# Editing a helical minibinder against a putative pterin-4-alpha-carbinolamine dehydratase

The target is a putative pterin-4-alpha-carbinolamine dehydratase from Geodermatophilaceae, or possibly one domain of it. The site runs along a helix, nonpolar at one end and increasingly acidic toward the other, and takes in a nearby strand, loops and part of another helix. The binder has 83 residues in three helices.

Target sequence: MGAAEVAAALAGLPAWQGDEHGISRSRRFPSMLAAAEAVVEIAAEADEMDHHPDVDLRYRTMHVGLTTHDVGGVTELDLRLAREIDRVLGEDQGPRALDRTDEQRTRARRPPAQPGSGA

Starting binder: SEEEKLQEEILEKLKEYAEPAFKIIRNLRNGMSIEEAKKQLEELKEEMEKKNEGKSPNSLEVQIGEAVLRALEKVIERREERS

Predicted complex (target, then binder):
């Protein structure tokens, strides 16, 4: 999708940031187990859609990235999955509000792309 | 470290407990009826109760199993609302 289309879509996704190359959000959880439970729910939605996010879980902080790698940019599938992820994570503030402390250290990318997914 | 060890345990239990639920999700995508998916969800609940018999509610197995079942329930409910 083009930059203007992605920017318009992001207006309806206040927890997400990015551009036509990719969008992302974060959330900090009260425990690592709570974060893992959210990963399960996100993976279930991704499997149902057959479209998967980049997920990086470091202790209690989850960073989620969306792009369609074959296209090299954001697609309608990414936007649909972003809405489902918002249902799982809530519509709280994005990385800017939660990541100030954790972002100072690192946002190391370690996505357990999807637990239990098989071909 | 202690946090890395906990992460590894959680991931191991996720693989063990999530596989049957995600199979149901993929079957739903491939045409399984909602009624059959609900039946299989109830069977999975019973199987997990047996698997976790005698374990503390705070154990990783019980908590992971409940998260897996909750995720499957949500998928089925959203699909049913669209039916």
């Amino acid at each position: 999708m083009g930059a203007a289309e992605v920017a318009a879509a992001l207006a309806g996704l206040p927890a997400w940031q990015g551009d036509e190359h990719g969008i992302s959000r974060s959330r900090r959880f009260p425990s690592m187990l709570a974060a893992a439970e959210a990963v399960v729910e996100i993976a279930a939605e991704a499997d149902e859609m057959d479209h998967h996010p980049d997920v990086d879980l470091r202790y209690r902080t989850m960073h989620v990235g969306l792009t369609t790698h074959d296209v090299g940019g954001v697609t309608e599938l990414d936007l649909r999955l972003a809405r489902e992820i918002d249902r799982v994570l809530g519509e709280d503030q994005g990385p800017r509000a939660l990541d100030r402390t954790d972002e100072q250290r690192t946002r190391a990318r370690r996505p357990p792309a999807q637990p239990g997914s098989g071909a | 470290s202690e946090e890395e060890k906990l992460q590894e345990e959680i991931l191991e239990k996720l693989k063990e407990y999530a596989e049957p639920a995600f199979k149901i999700i993929r079957n739903l995508r491939n045409g399984m009826s909602i009624e059959e998916a609900k039946k299989q969800l109830e069977e999975l609940k019973e199987e997990m109760e047996k698997k976790n018999e005698g374990k503390s509610p705070n154990s990783l197995e019980v908590q992971i199993g409940e998260a897996v079942l909750r995720a499957l329930e949500k998928v089925i409910e959203r699909r049913e609302e669209r039916s």

All structures and outcomes here are model predictions, and experiments might show something different.

At the start, the binder's first helix lays Leu6, Gln7, Ile10 and Leu14 along the target's Met32, Leu33, Ala36 and Val40, and Phe22 over the target's Ala43 and Ala44. Its third helix brings Lys74, Arg78 and Arg79 to the target's glutamates. Each trial edits the best design so far and is compared with it.

## Trial 1

With Leu6Tyr and Leu11Met in the first helix, predicted affinity is higher. Leu6 rested against the target's Met32, which the tyrosine only grazes, while position 11, previously without a lasting contact, now brushes the target's Leu57. A flexible methionine may help by reaching that nonpolar strand residue, but such light contacts explain little and neither edit is isolated. Both are carried forward.

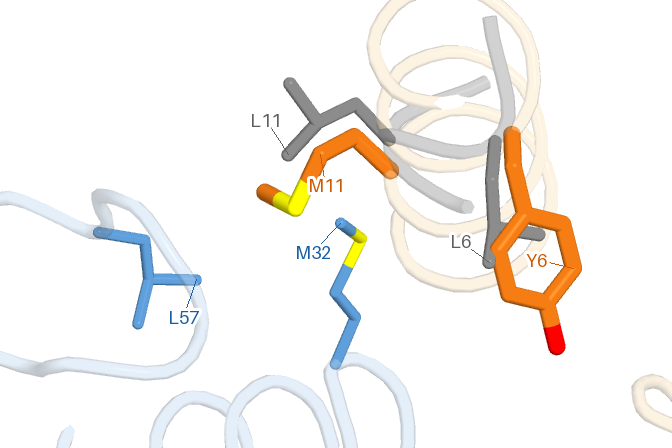
Leu6Tyr and Leu11Met near the target's Met32 and Leu57, with old side chains gray, new ones orange and target residues blue. The close-ups each come from a single predicted structure, whose polar contacts are dashed; the discussion ignores those that don't recur across predictions.

## Trial 2

Glu47Lys, Leu60Thr and Ser83Gln leave predicted binding about the same. Binder positions 47, in the second helix, and 83, at the tail, stay off the target, and Thr60 skims the target's Leu33 as the leucine did. The binder's Arg29 gains a salt bridge to the target's Asp50, with no net benefit. The edits are not kept.

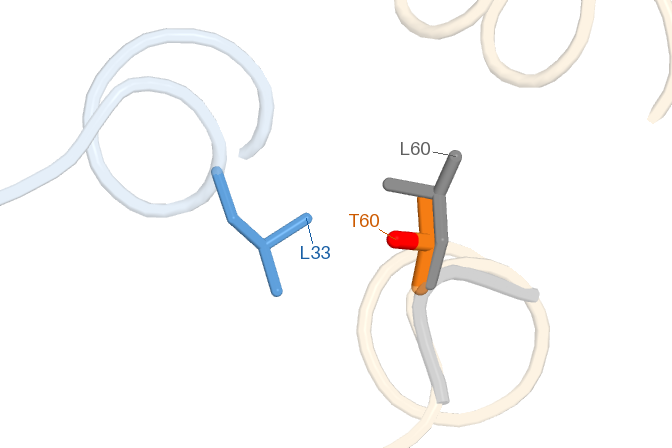
Leu60Thr beside the target's Leu33, with the old binder laid onto the new pose.

## Trial 3

The variant with Leu14Phe and Arg82Glu is predicted to bind worse, and the model cannot place it reliably. Leu14 lay against the target's Ala36 and Val40, where a ring may be too bulky. Arg82, in the third helix, paired with the target's Glu48, which a glutamate would be expected to repel. Either could be responsible, and both are dropped.

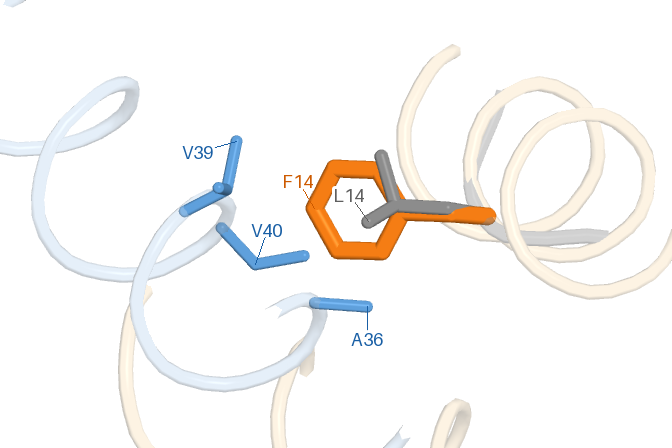
Leu14Phe by the target's Ala36, Val39 and Val40, with the variant laid onto the earlier pose.

## Trial 4

Phe22Asn is predicted to weaken binding greatly, leaving no dependable pose. The phenylalanine covered the target's Ala43 and Ala44, whose methyl groups offer a small polar amide nothing to hydrogen-bond with. The likely cost is lost nonpolar burial, and Phe22 stays.

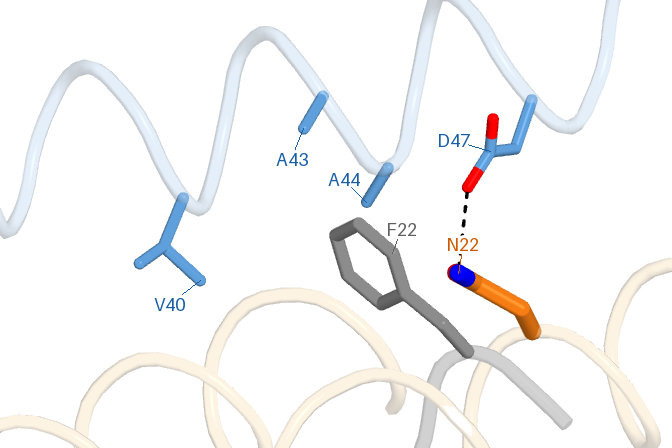
Phe22Asn facing the target's Val40, Ala43, Ala44 and Asp47.

## Trial 5

Ile10Phe is predicted to strengthen binding. In the best design so far, the isoleucine leans on the target's Met32; the ring spans both Met32 and Ala36, plausibly filling the space above the small alanine. The pose shifts too. The target's Val40 trades the binder's Leu14 for Phe22, and the target's Glu37 trades Ala67 for Ala71, which leaves Glu41. The benefit may therefore be partly a better overall fit. Phe10 is kept.

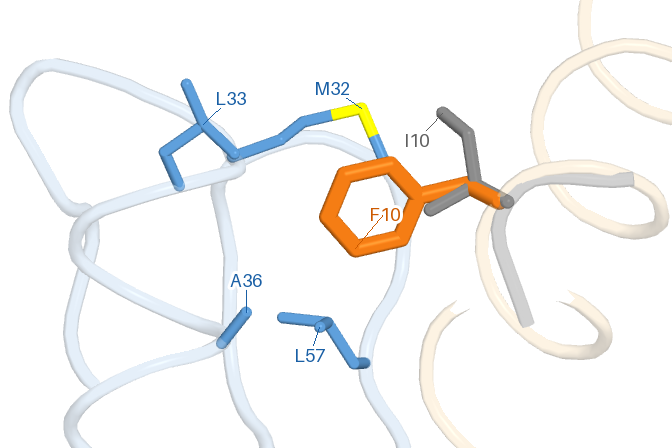
Ile10Phe among the target's Met32, Leu33, Ala36 and Leu57, with the old binder laid onto the new pose.

## Trial 6

Leu14Thr, Phe22Met and Arg29Lys, all in the first helix, give lower predicted affinity. Thr14 still meets the target's Ala36, though with less nonpolar surface. Met22 holds the target's Ala43 but loses Val40, and Lys29 keeps the hydrogen bond to the target's Asp47 backbone but leaves Glu48. Thinner packing may be the cause, though no single edit can be blamed. None is retained.

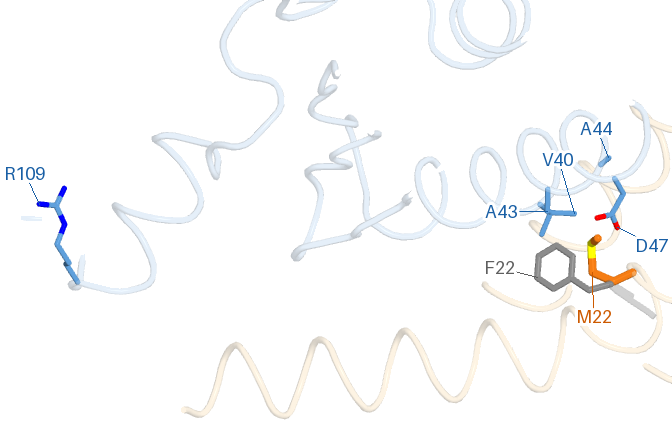
Phe22Met with the target's Val40, Ala43, Ala44 and Asp47.

## Trial 7

Phe22Leu alone is expected to make a weaker binder. Leucine keeps the ring's contacts with the target's Val40 and Ala43 and adds Ala44, so local contacts do not explain the result. The pose moves, however. The binder's Arg26 gains a salt bridge to the target's Asp47, but Gln7 loses its hydrogen bond to the target's Leu57, Val75 leaves the target's Ala44, and Arg82 parts from the target's Glu45. These distant losses may outweigh the gains, and the edit is dropped.

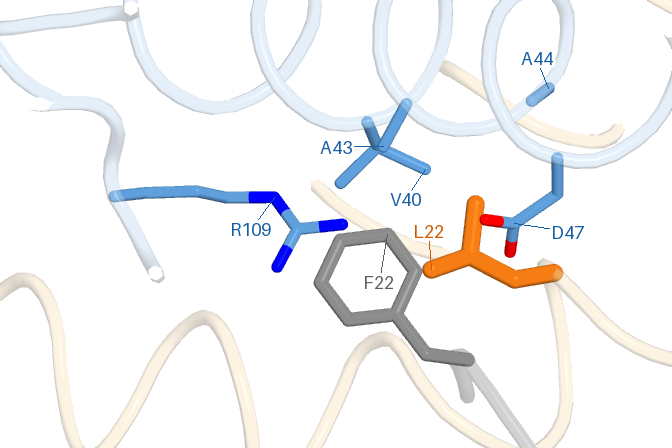
Phe22Leu opposite the target's Val40, Ala43, Ala44 and Asp47.

## Trial 8

Pairing Phe22Leu with Arg29Lys is predicted to weaken binding. Leu22 now reaches only the target's Ala43. Lys29 stays against the target's Glu48 but lets go of Asp47, backbone hydrogen bond included, and the binder's Lys74 loses its salt bridge to the target's Glu41. Since Leu22 alone already fares worse, this says little about the lysine. Neither is kept.

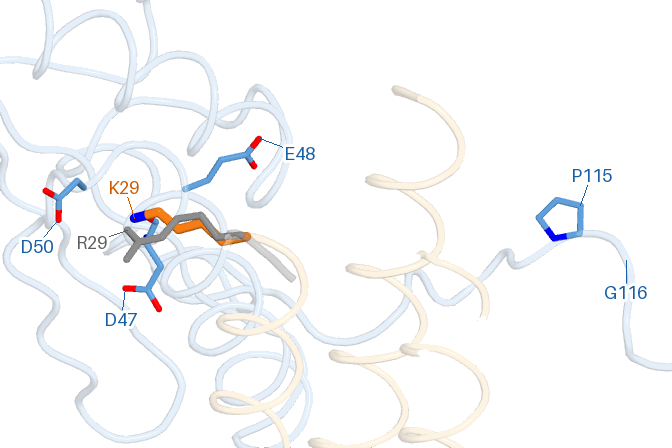
Arg29Lys near the target's Asp47, Glu48 and Asp50.

## Trial 9

With Phe10Leu, the design is predicted to bind worse. Leucine touches the target's Met32 and Ala36, as the ring did, and Leu33 besides. The pose shifts, restoring the binder's Leu14 to the target's Val40 but taking its Ala71 and Lys74 away from the target's Glu37. Both isoleucine and leucine trail phenylalanine here, suggesting that the broad ring seats the binder better. Phe10 remains.

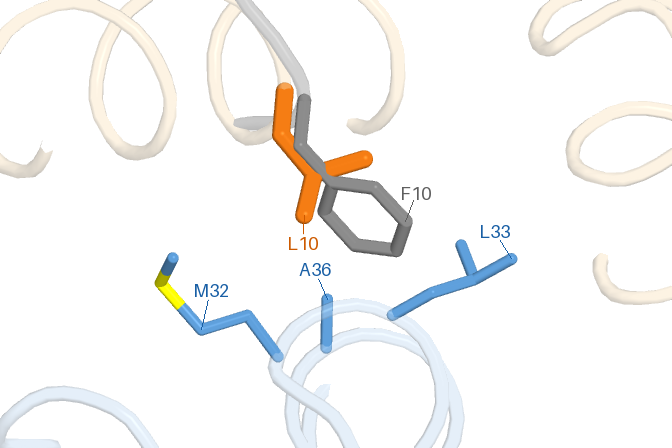
Phe10Leu against the target's Met32, Leu33 and Ala36, with the old binder laid onto the new pose.

## Trial 10

Gln7Tyr, Glu19Met and Val75Met yield a much lower predicted affinity, and no trustworthy pose. Gln7 hydrogen-bonded to the backbone of the target's Leu57 and Tyr59, while Glu19 had no regular partner. Val75, in the third helix, sat against the target's Ala44, where a longer side chain might hold the helices apart. The effects cannot be separated, and all three edits are discarded.

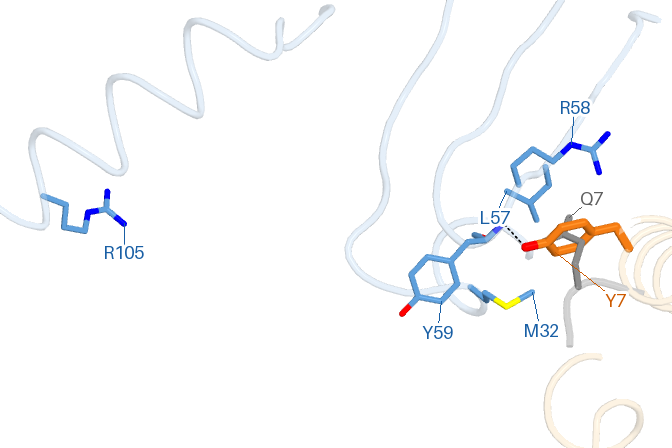
Gln7Tyr near the target's Met32, Leu57, Arg58 and Tyr59.

## Trial 11

Arg70Thr and Ala71Lys, in the third helix, are expected to make a far weaker binder, with no reliable placement on the target. Arg70 only grazed the target's Glu37, whereas Ala71 was tucked against Glu37 and Val40. Lysine might seem to suit this acidic surface, but probably lacks room here, although losing the arginine may also matter. Both edits are rejected.

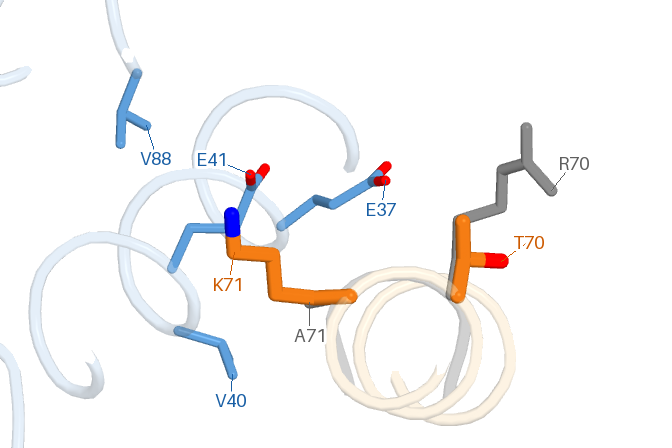
Ala71Lys and Arg70Thr by the target's Glu37, Val40 and Glu41, with the variant laid onto the earlier pose.

## Trial 12

The design with Glu19Asn and Ala71Asp is predicted to bind far worse, and its pose is uncertain. Glu19 was not holding the target, so suspicion falls on Asp71, which would put a negative charge against the target's Glu37 and nonpolar Val40. Both charges at binder position 71 have now accompanied large losses, hinting that it needs to stay small and neutral, though neither was tested alone. The edits are dropped.

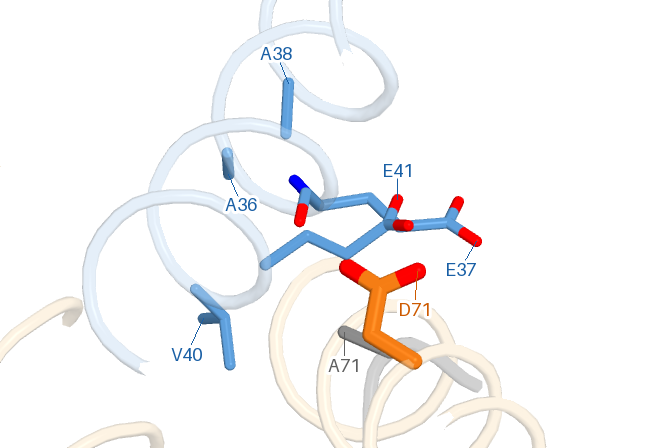
Ala71Asp by the target's Glu37, Val40 and Glu41, with the variant laid onto the earlier pose.

## Trial 13

Gln7Phe raises predicted affinity. The glutamine's hydrogen bonds to the target's backbone give way to a ring lying against the target's Met32, Arg58 and Tyr59, and that burial apparently more than repays them. Farther along, the binder's Arg79 gains a hydrogen bond to the target's Ala44 backbone and takes over from Arg29 against the target's Glu48. So the loss in trial 10 probably came from tyrosine's hydroxyl or the accompanying edits, rather than from a ring as such. Phe7 is carried forward.

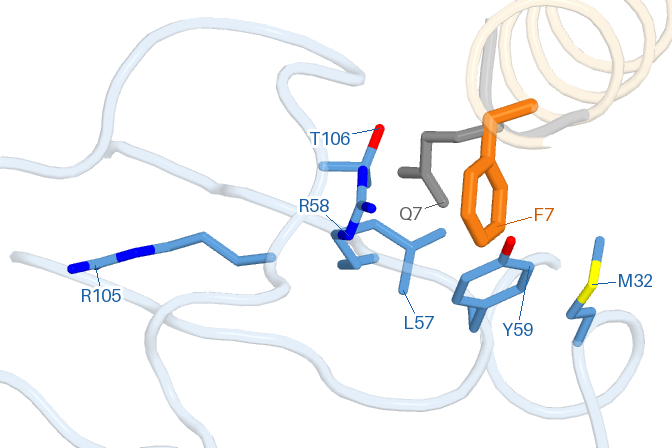
Gln7Phe among the target's Met32, Leu57, Arg58 and Tyr59.

## Trial 14

Leu41Ala, in the second helix, is predicted to weaken binding. Neither side chain engages the target, yet the binder's Arg29 loses its salt bridge to the target's Asp50, and Arg79 its hydrogen bond to the target's Ala44. The leucine may support the core that positions the binding helices. It stays.

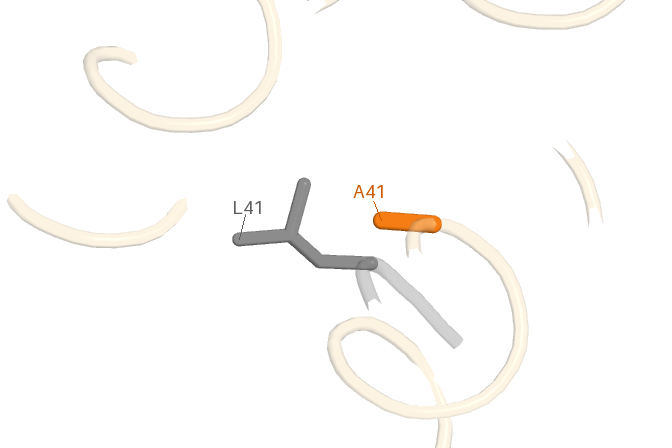
Leu41Ala, with no target residue close enough to draw.

## Trial 15

Arg29Lys, Ile64Val and Leu72Met together are expected to give a stronger binder. Lys29 packs less than the arginine but preserves the hydrogen bond to the target's Asp47 backbone and the salt bridge to Asp50. In the third helix, Val64 skims the target's Leu33 as before, and Met72 newly brushes Val40. The binder's Ala67 and Val75 settle against the target's Glu37 and Glu41 respectively, while Arg78 and Arg82 draw away from the target's like-charged Arg87. A better-seated third helix could explain the gain, but no edit can claim it alone. All three are kept.

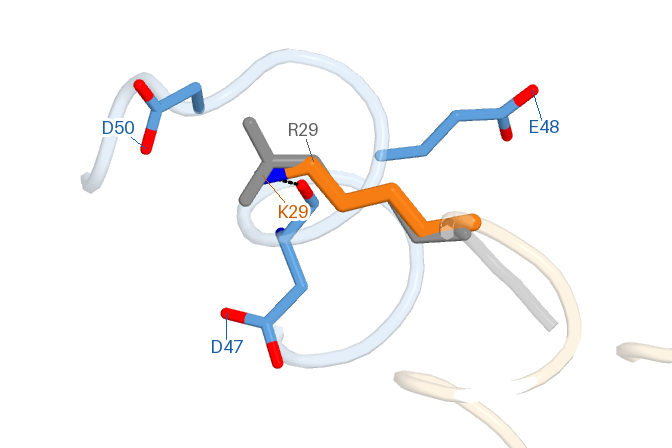
Arg29Lys beside the target's Asp47, Glu48 and Asp50.

## Trial 16

With Pro20Met and Ile25Leu, the design is predicted to bind better. Position 20 stays clear of the target, and Leu25 meets the target's Ala44 as isoleucine did. The binder's Phe22 moves from the target's Val40 to Ala44, and Ala67 and Arg70 lose packing against the target's Glu37. These contacts offer no clear explanation. Both new residues favor helices more than the old ones, so the first helix may be steadier. Both are carried forward.

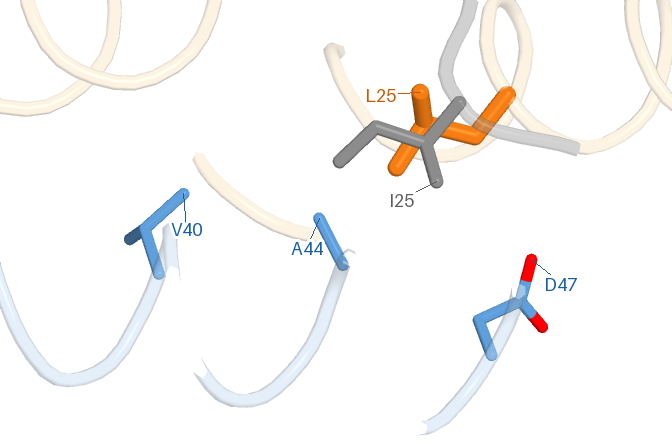
Ile25Leu near the target's Val40, Ala44 and Asp47.

## Trial 17

Glu9Gln and Phe22Leu leave predicted affinity essentially unchanged. Position 9 stays off the target, and Leu22 covers the target's Ala43 and Ala44 just as the ring does. Leucine's cost in trial 7 may thus depend on the surrounding design, or be offset here by Gln9. Neither edit is adopted.

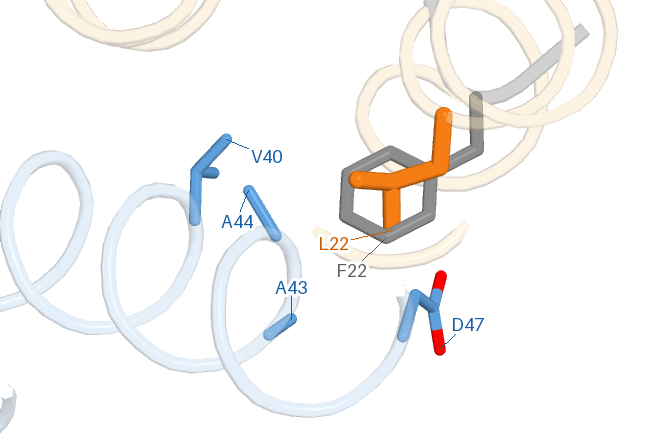
Phe22Leu alongside the target's Val40, Ala43, Ala44 and Asp47.

## Trial 18

Glu77Asp makes no appreciable difference to predicted binding. It shortens a third-helix side chain while keeping its charge, and neither version holds on to the target. The best design so far stands.

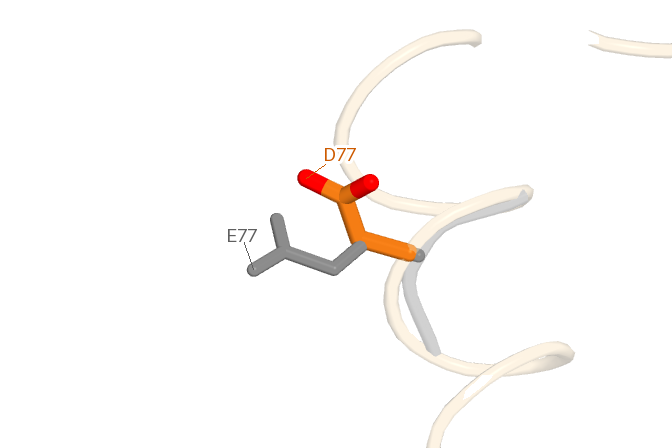
Glu77Asp, with no target residue near enough to show.

## The final design

The best design overall comes from trial 16 and carries Leu6Tyr, Gln7Phe, Ile10Phe, Leu11Met, Pro20Met, Ile25Leu, Arg29Lys, Ile64Val and Leu72Met. It is predicted to bind far better than the start, with a confidently modelled interface.

Final binder: SEEEKYFEEFMEKLKEYAEMAFKILRNLKNGMSIEEAKKQLEELKEEMEKKNEGKSPNSLEVQVGEAVLRAMEKVIERREERS

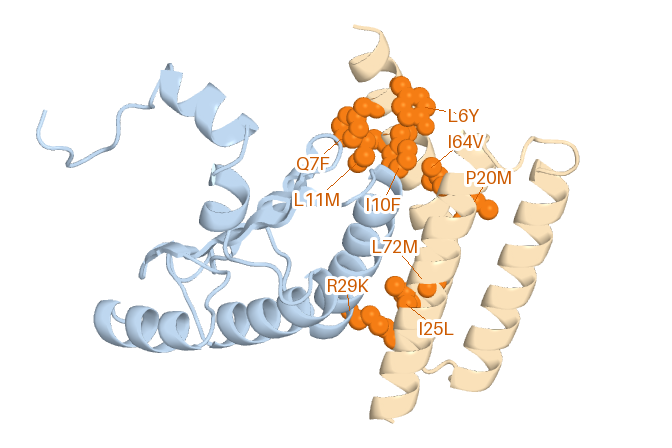
The final complex, with the target pale blue, the binder pale orange and side chains that differ from the start as orange spheres.

## What this target wants from a binder

At the nonpolar end, the predictions favor phenylalanine at binder positions 7 and 10, each supported by a single edit. Together they cover the target's Met32, Leu33, Ala36, Arg58 and Tyr59, flanked by the binder's Tyr6, Met11 and Leu14.

In the middle, they favor a large hydrophobic residue at binder position 22 over the target's Ala43 and Ala44, most dependably phenylalanine, with Leu25 alongside. The binder's Ala71 and Val75 fit closely against the target helix and appear best left compact, though the evidence comes from combined edits.

Along the acidic stretch, the favored design offers positive charge: Lys29 to the target's Asp47, Arg70 and Lys74 to its Glu37 and Glu41, and Arg78, Arg79 and Arg82 to its Glu45, Glu48 and Glu84. Most of these pairings were not tested individually, and the target's Arg87 remains a like charge close to the binder's Arg82.

The predictions argue against a small polar residue at binder position 22 and against trimming Leu41, even though it lies away from the interface. More tentatively, they disfavor charge or bulk at 71, a ring at 14 and an acid at 82.